Swapping side chains on a minibinder for a DUF488 protein

The surface this binder covered was a helical patch on a DUF488 domain-containing protein from an unclassified Okubovirus, with greasy side chains in the middle and charged ones around the rim. The 77-residue minibinder began with its second helix lying across it.

Target sequence: MGKGKVMICSIHNRKSVEGADVHLFAVGKPKGTFYFEWWDHTPGLAPSRELVTFTKEYNRTKGKKEGWFERYTERLLDEWSKRKDFMKSMKKLRRNLDAGKNVAIACYCPKYKRDVCHLSILKELLEDMGYYVEEVED

Starting binder: MSEDDKRYERELQELLDVLAKYFPQERLDVVRFRLRVRLRMLKNSGNYSEEKYQQMKKRNLAELRELIEMVQAEEAQ

Co-folded model of the target and the binder:
Amino acid sequence: MGKGKVMICSIHNRKSVEGADVHLFAVGKPKGTFYFEWWDHTPGLAPSRELVTFTKEYNRTKGKKEGWFERYTERLLDEWSKRKDFMKSMKKLRRNLDAGKNVAIACYCPKYKRDVCHLSILKELLEDMGYYVEEVED
Amino acid sequence: MSEDDKRYERELQELLDVLAKYFPQERLDVVRFRLRVRLRMLKNSGNYSEEKYQQMKKRNLAELRELIEMVQAEEAQ
Repeated sequence: MGKGKVMICSIHNRKSVEGADVHLFAVGKPKGTFYFEWWDHTPGLAPSRELVTFTKEYNRTKGKKEGWFERYTERLLDEWSKRKDFMKSMKKLRRNLDAGKNVAIACYCPKYKRDVCHLSILKELLEDMGYYVEEVED
Repeated sequence: MSEDDKRYERELQELLDVLAKYFPQERLDVVRFRLRVRLRMLKNSGNYSEEKYQQMKKRNLAELRELIEMVQAEEAQ
């Protein structure tokens, strides 16, 4: 086991992962000024603007109905499989992990929403690929 | 693992090996994961039946065969 591990956290809990070798902020377009020292903006690991918009409109009009997250997951994995920026970001992430570097990945979602966001899906994908992934407690 | 599951995994891998000629591994990793998620969610749902599970396996394989047919048709252009 010479592979690095992945640590998933909220960007608001970023101090808990300061010791990682690489820090990826997996959001599309942050609003306003965003400066988090040691964090690389990594939109390739985030949902598309279209999917973010779909989620916001769905929550506004219908709430989170049974089956919502299953539909979201299907749409996210379908778009990720076709996006060149996702593939580039994943290739770089794999290279770092295979070289033994620990990687922190963060988004805005607080812990209580993380189980219904793209980072929970990314965690499962990385685990399916054979990497160790932990969720950092707040 | 059941014999049906072993057959399914073997057939799936054969199709993914063909697709590897046309697509980067990063894409195929997501495709494989998506198909696993479909089966897992069905198995954990209130709508699970063995017939539905086997039908989902067949649909997964058909989806990959259709993709192969499409890329091979484009290659022949």

Every structure and outcome here came from a model's predictions, and none from experiment. Each mutant was built on and compared with the template, meaning the best design so far. Swaps always refer to binder residues.

1. Mutant: P24Y+F33W+R40H; predicted classification: strongly affinity-reducing. No reliable complex emerged. F33 had nestled among the target's L77, E124, L125 and D128, and R40 had paired with target E124. Tryptophan may have been too bulky or histidine too short, and the loop proline beside target M87 had changed too.

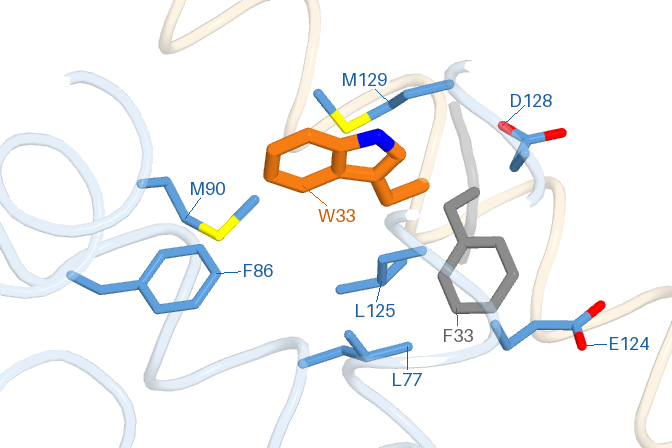
F33W near target L77, E124, L125 and D128, with the old side chain gray, the new one orange and target residues blue. In every panel, a dashed line is a polar contact in that particular model; the description keeps to bonds found in a majority of the models.

2. The D29M+V30Y variant was predicted to bind the target worse. Methionine kept the contact with target M129. Tyrosine traded target L77 for M87, L125 and M129, while binder R27 and R32 lost their holds on target S81 and D128. The larger ring perhaps nudged its neighbours out of place.

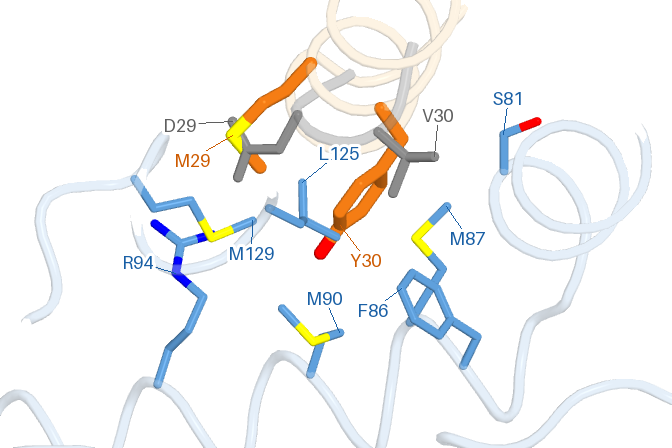
V30Y and D29M near target S81, F86, M87, L125 and M129.

3. In this model, E26Q+R27K+D29E+R38K appeared to leave the binder much worse at binding the target. These conservative-looking swaps gave no dependable pose. Glutamine could not reproduce E26's salt bridge to target R94, and the lysines replaced arginines that had engaged target S81 and E74, so small losses may have added up.

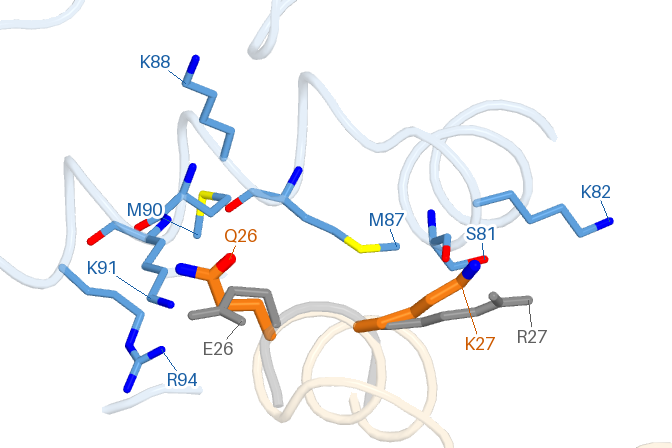
E26Q and R27K laid onto the earlier pose, near target S81, M87, K91 and R94.

4. Mutant: E26R+F33M+R34H+R40N; predicted classification: strongly affinity-reducing. The model could not place it with confidence. E26R put a positive charge where the binder had faced target R94, the central aromatic ring was gone, and so were arginines that had paired with target E74, D78 and E124. Any of these could have mattered.

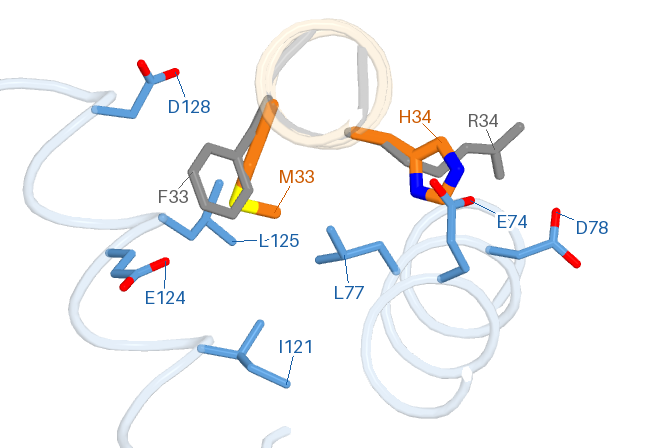
F33M and R34H laid onto the earlier pose, near target E74, L77, D78 and L125.

5. The V18A+M41R variant was predicted to bind the target better, and became the template. M41, late in the second helix, had simply rested against target E70 and T73. Arginine kept that packing and added hydrogen bonds to T73 and the E70 backbone. This plausibly explained the gain, although V18A, away from the interface, was never tested separately.

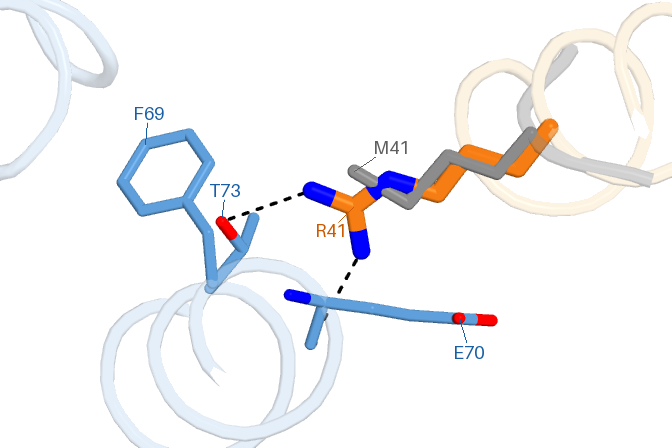
M41R beside target F69, E70 and T73.

6. In this model, Y8F+R34Y+L39F appeared to leave the binder worse at binding the target. Tyrosine 34 lay against target E74 and L77 but, being neutral, gave up arginine's salt bridges to E74 and D78. Binder R41 also let go of target T73. Neither new phenylalanine made steady contact, so lost charge pairing seemed the likeliest cost.

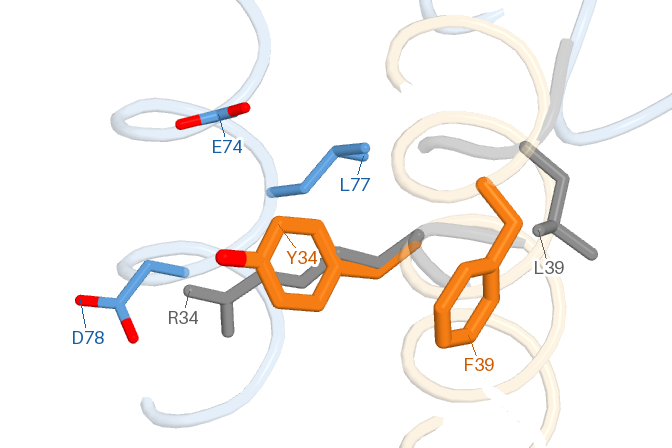
R34Y and L39F, with target E74, L77 and D78.

7. Mutant: E26V+V30F+R32Y+R40L; predicted classification: strongly affinity-reducing. No trustworthy pose was found. Greasy side chains replaced the partners of target D128 and E124, and a ring took valine's place against target L77, S81 and F86. Crowding and unpaired charges were both possible causes.

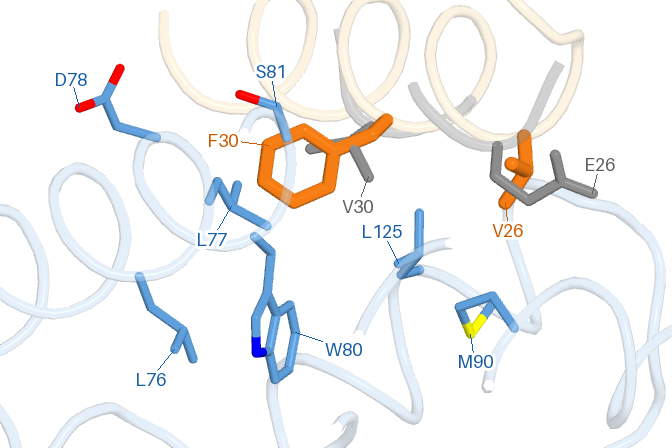
V30F and E26V laid onto the earlier pose, near target L77, S81, M90 and L125.

8. The Q55E+A62P+M70I variant was predicted to bind the target better, and became the template. All the swaps sat in the third helix, without steady target contact before or after. Binder R41 moved from target E70 to pack against F69 and form a salt bridge with E124. Any effect was presumably indirect, since proline usually disturbs a helix and the contacts offered little explanation.

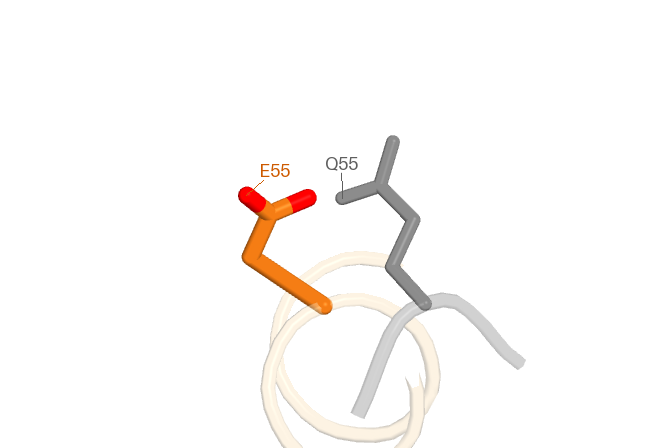
Q55E, with no target residue close enough to draw.

9. In this model, F33H+S49T appeared to leave the binder worse at binding the target. Histidine kept phenylalanine's neighbours and added hydrogen bonds to target D128 and the L125 backbone, but binder R32 and R36 lost their salt bridges to D128. A polar ring may have suited this leucine-lined spot poorly. Loop position 49 stayed off the interface.

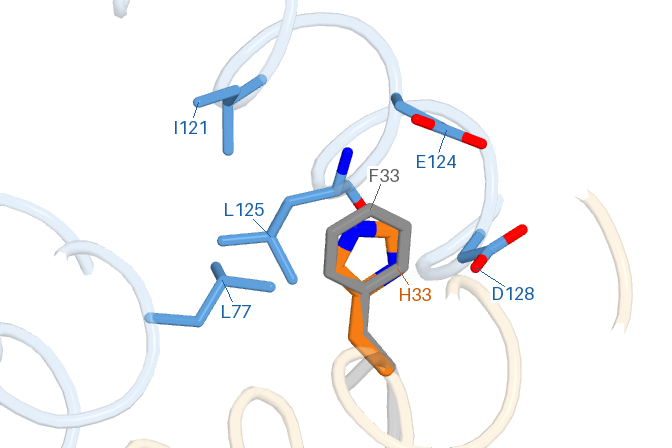
F33H among target L77, E124, L125 and D128.

10. Mutant: P24V+D29N+R34K+N47A; predicted classification: strongly affinity-reducing. The binder shifted on the target. Lysine 34 still paired with target D78 but no longer with E74, alanine dropped N47's hydrogen bond to target E66, and binder R32 parted from target D128. Asparagine stayed against target M129, while valine 24 made no lasting contact.

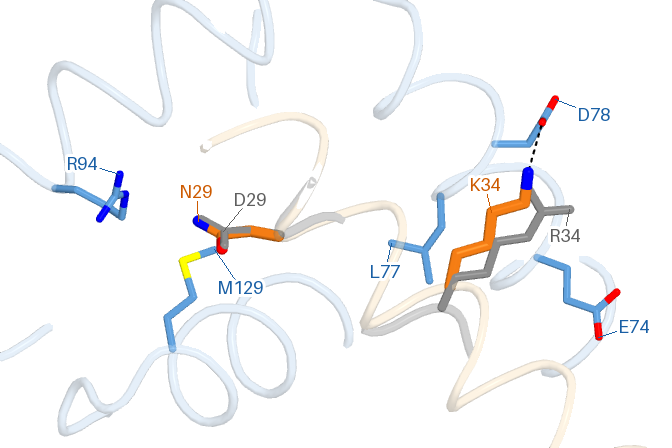
R34K and D29N near target E74, L77, D78 and M129.

11. The D17E+R34Y variant was predicted to bind the target far worse. Position 17, in the first helix, stayed clear of the target. Tyrosine again offered packing in place of salt bridges, and binder R38 also lost its pairing with target E74, which probably left that acidic edge short of positive partners.

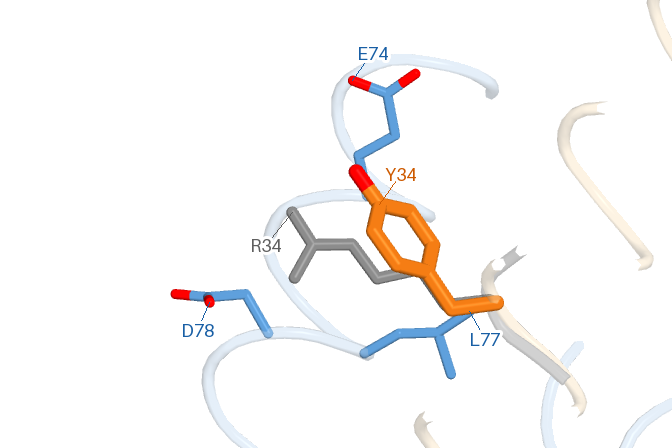
R34Y facing target E74, L77 and D78.

12. In this model, D17E+Q25E+R34Y appeared to leave the binder much worse at binding the target. The added glutamate formed a salt bridge with target R94, as did binder D29. Yet the pairings with target E74, D78, E124 and D128 suffered, as R34 disappeared and binder R32, R38 and R40 lost their bridges. Gains at one end apparently could not cover those losses.

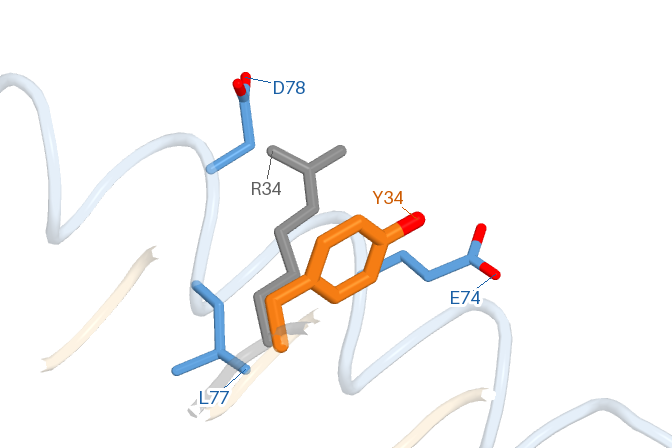
R34Y beside target E74, L77 and D78.

13. Mutant: P24S+Q25E+L39F; predicted classification: strongly affinity-reducing. The model settled on no convincing complex. P24 and Q25 had only grazed target M87 and R94, and L39 had no steady partner, so contacts explained little. Losing proline may have loosened the loop leading into the binding helix.

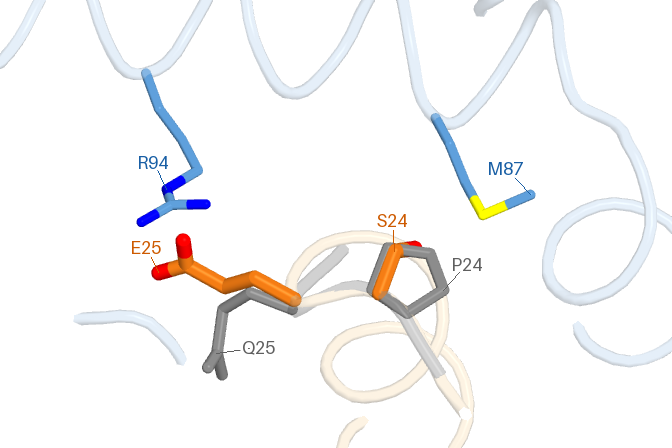
Q25E and P24S laid onto the earlier pose, near target M87 and R94.

14. The R27P+F33Y variant was predicted to bind the target far worse. Proline touched target S81 and M87 but lost arginine's hydrogen bond to the S81 backbone. Tyrosine kept the ring's packing and hydrogen-bonded to target E124, while binder R41 lost its salt bridge there. As with histidine, the extra polar group may have competed with an existing partner.

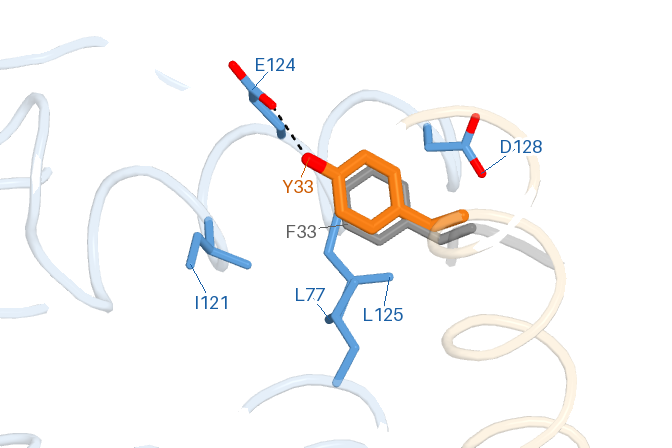
F33Y among target L77, E124, L125 and D128.

15. In this model, R10K+R34Y+R41K+R65K appeared to leave the binder better at binding the target, and this mutant became the template. Tyrosine 34 now lay across target E74, L77 and D78. Lysine 41 left target F69, T73 and E124 to form a salt bridge with E74, plausibly replacing the charge that tyrosine removed. Binder V37 and L67 gained packing on target L77 and S81, respectively. Positions 10 and 65 stayed out of contact.

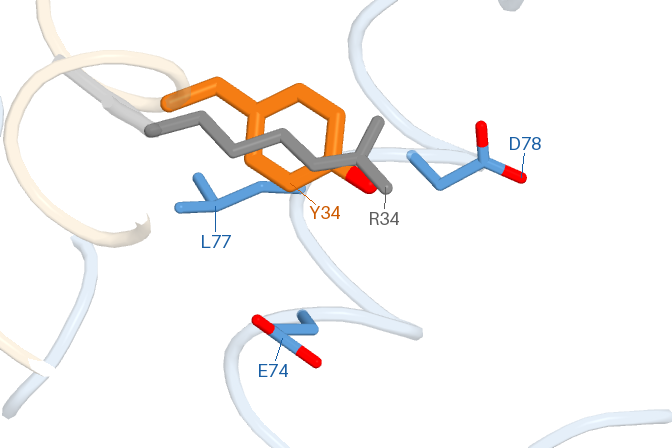
R34Y against target E74, L77 and D78.

16. Mutant: K41R+I68V; predicted classification: strongly affinity-reducing. Arginine returned to target F69, T73 and E124, abandoning E74, and binder Y34 slipped off target D78. Position 68 had no steady contact either way. This supported the idea that Y34 depended on lysine reaching target E74.

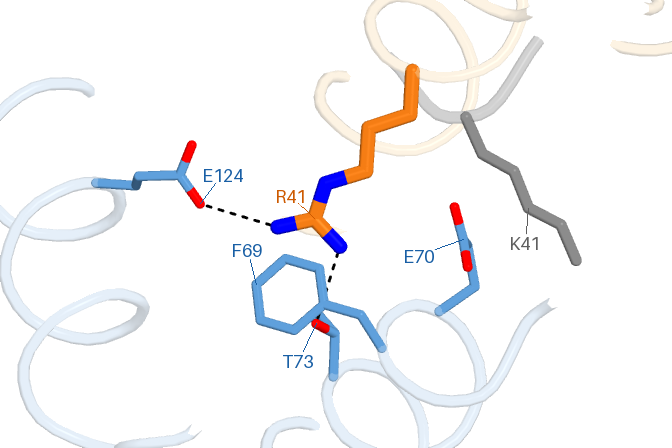
K41R with the old binder laid onto the new pose, near target F69, E70, T73 and E124.

17. The K41R+S45A variant was predicted to bind the target far worse. This time arginine only leaned on target E70, again forfeiting the E74 salt bridge, and binder L67 came away from target S81 and K82. Position 45 made no steady contact. Sharing K41R with the previous mutant made that swap the likely cause.

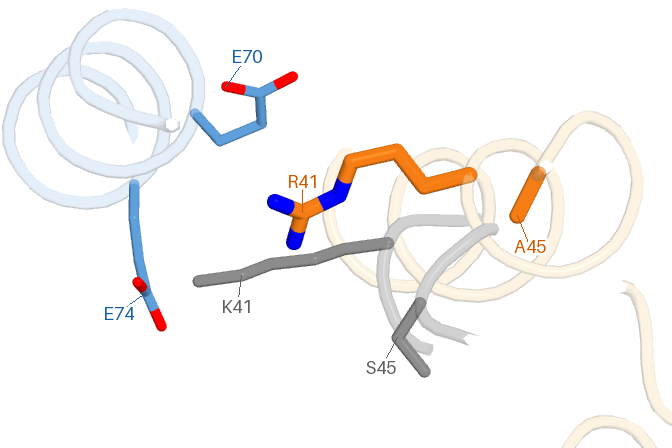
K41R and S45A near target E70 and E74.

18. In this model, Y8F+Q25E appeared to leave the binder much worse at binding the target. Q25 had rested on target R94, but glutamate lost contact despite its complementary charge. Binder E26 also lost its R94 salt bridge and its packing on target M90 and K91. Position 8 remained off the interface, though an effect on the fold could not be excluded.

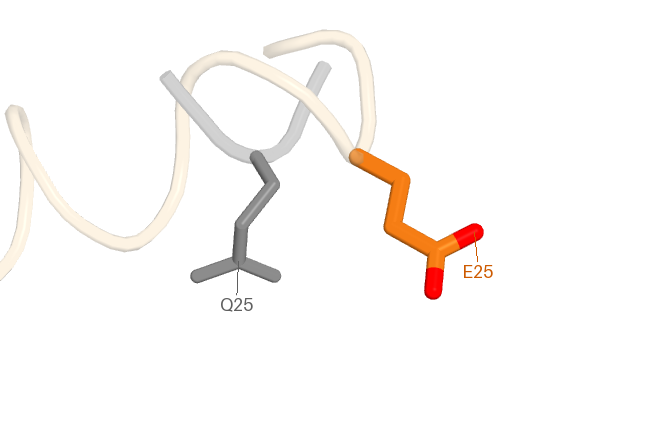
Q25E with the old binder laid onto the new pose and no target residue close enough to draw.

19. Mutant: R32K+Y34M+E66H+E74M; predicted classification: strongly affinity-reducing. Lysine only brushed target D128, where arginine had formed a salt bridge. Methionine 34 kept target L77 and D78 but lost E74, and binder K41 stopped packing there too. On the binder's third helix, the swaps at 66 and 74 removed contacts with target K82 and K84. The blame could not be pinned on any one swap.

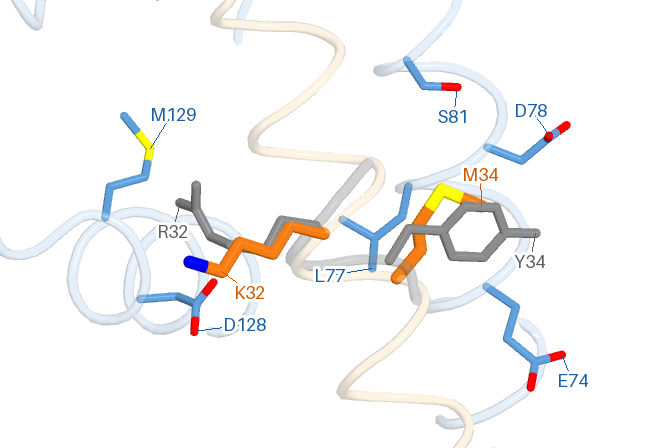
Y34M and R32K near target E74, L77, D78 and D128.

The best design overall was mutant 15, which carried R10K+V18A+R34Y+M41K+Q55E+A62P+R65K+M70I relative to the start. It was predicted to bind far better than the starting binder, with a confidently modelled interface.

Final binder: MSEDDKRYEKELQELLDALAKYFPQERLDVVRFYLRVRLRKLKNSGNYSEEKYQEMKKRNLPELKELIEIVQAEEAQ

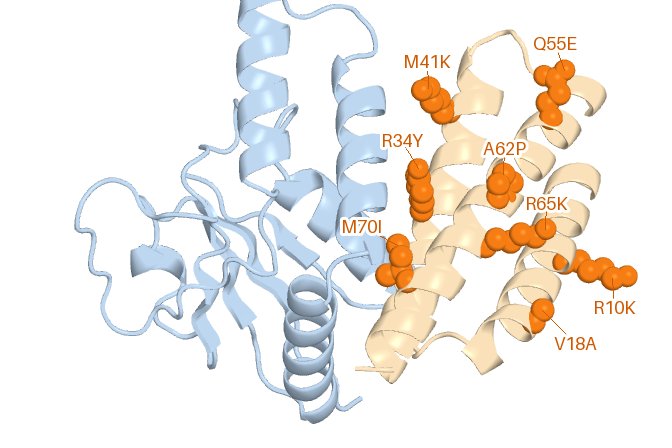
The final complex, with the target pale blue, the binder pale orange and side chains that differ from the start as orange spheres.

So what did this target want? The predictions favored a compact, greasy centre on the binder's second helix: phenylalanine at 33 against target L77 and L125, valine at 30 against target S81, F86 and M87, and valine at 37 against target L77. Mutants with bulkier or more polar residues at 30 or 33 all fared worse, though always with other swaps present.

Around that centre they favored matched charges: arginines at 32 and 36 for target D128, arginine at 40 for target E124, and glutamate at 26 for target R94. Binder R27 held the backbone of target S81, and the third helix added E66, L67, I70 and E74 along the target's S81 to K84 stretch.

Positions 34 and 41 seemed to work as a pair, with tyrosine at 34 favored only alongside lysine at 41 to meet target E74. The predictions argued against leaving that glutamate unpaired, against trading the rim's salt bridges for new hydrogen bonds, and against assuming that lysine and arginine were interchangeable. Mutants with glutamate at 25, or without proline at 24, also consistently fell behind.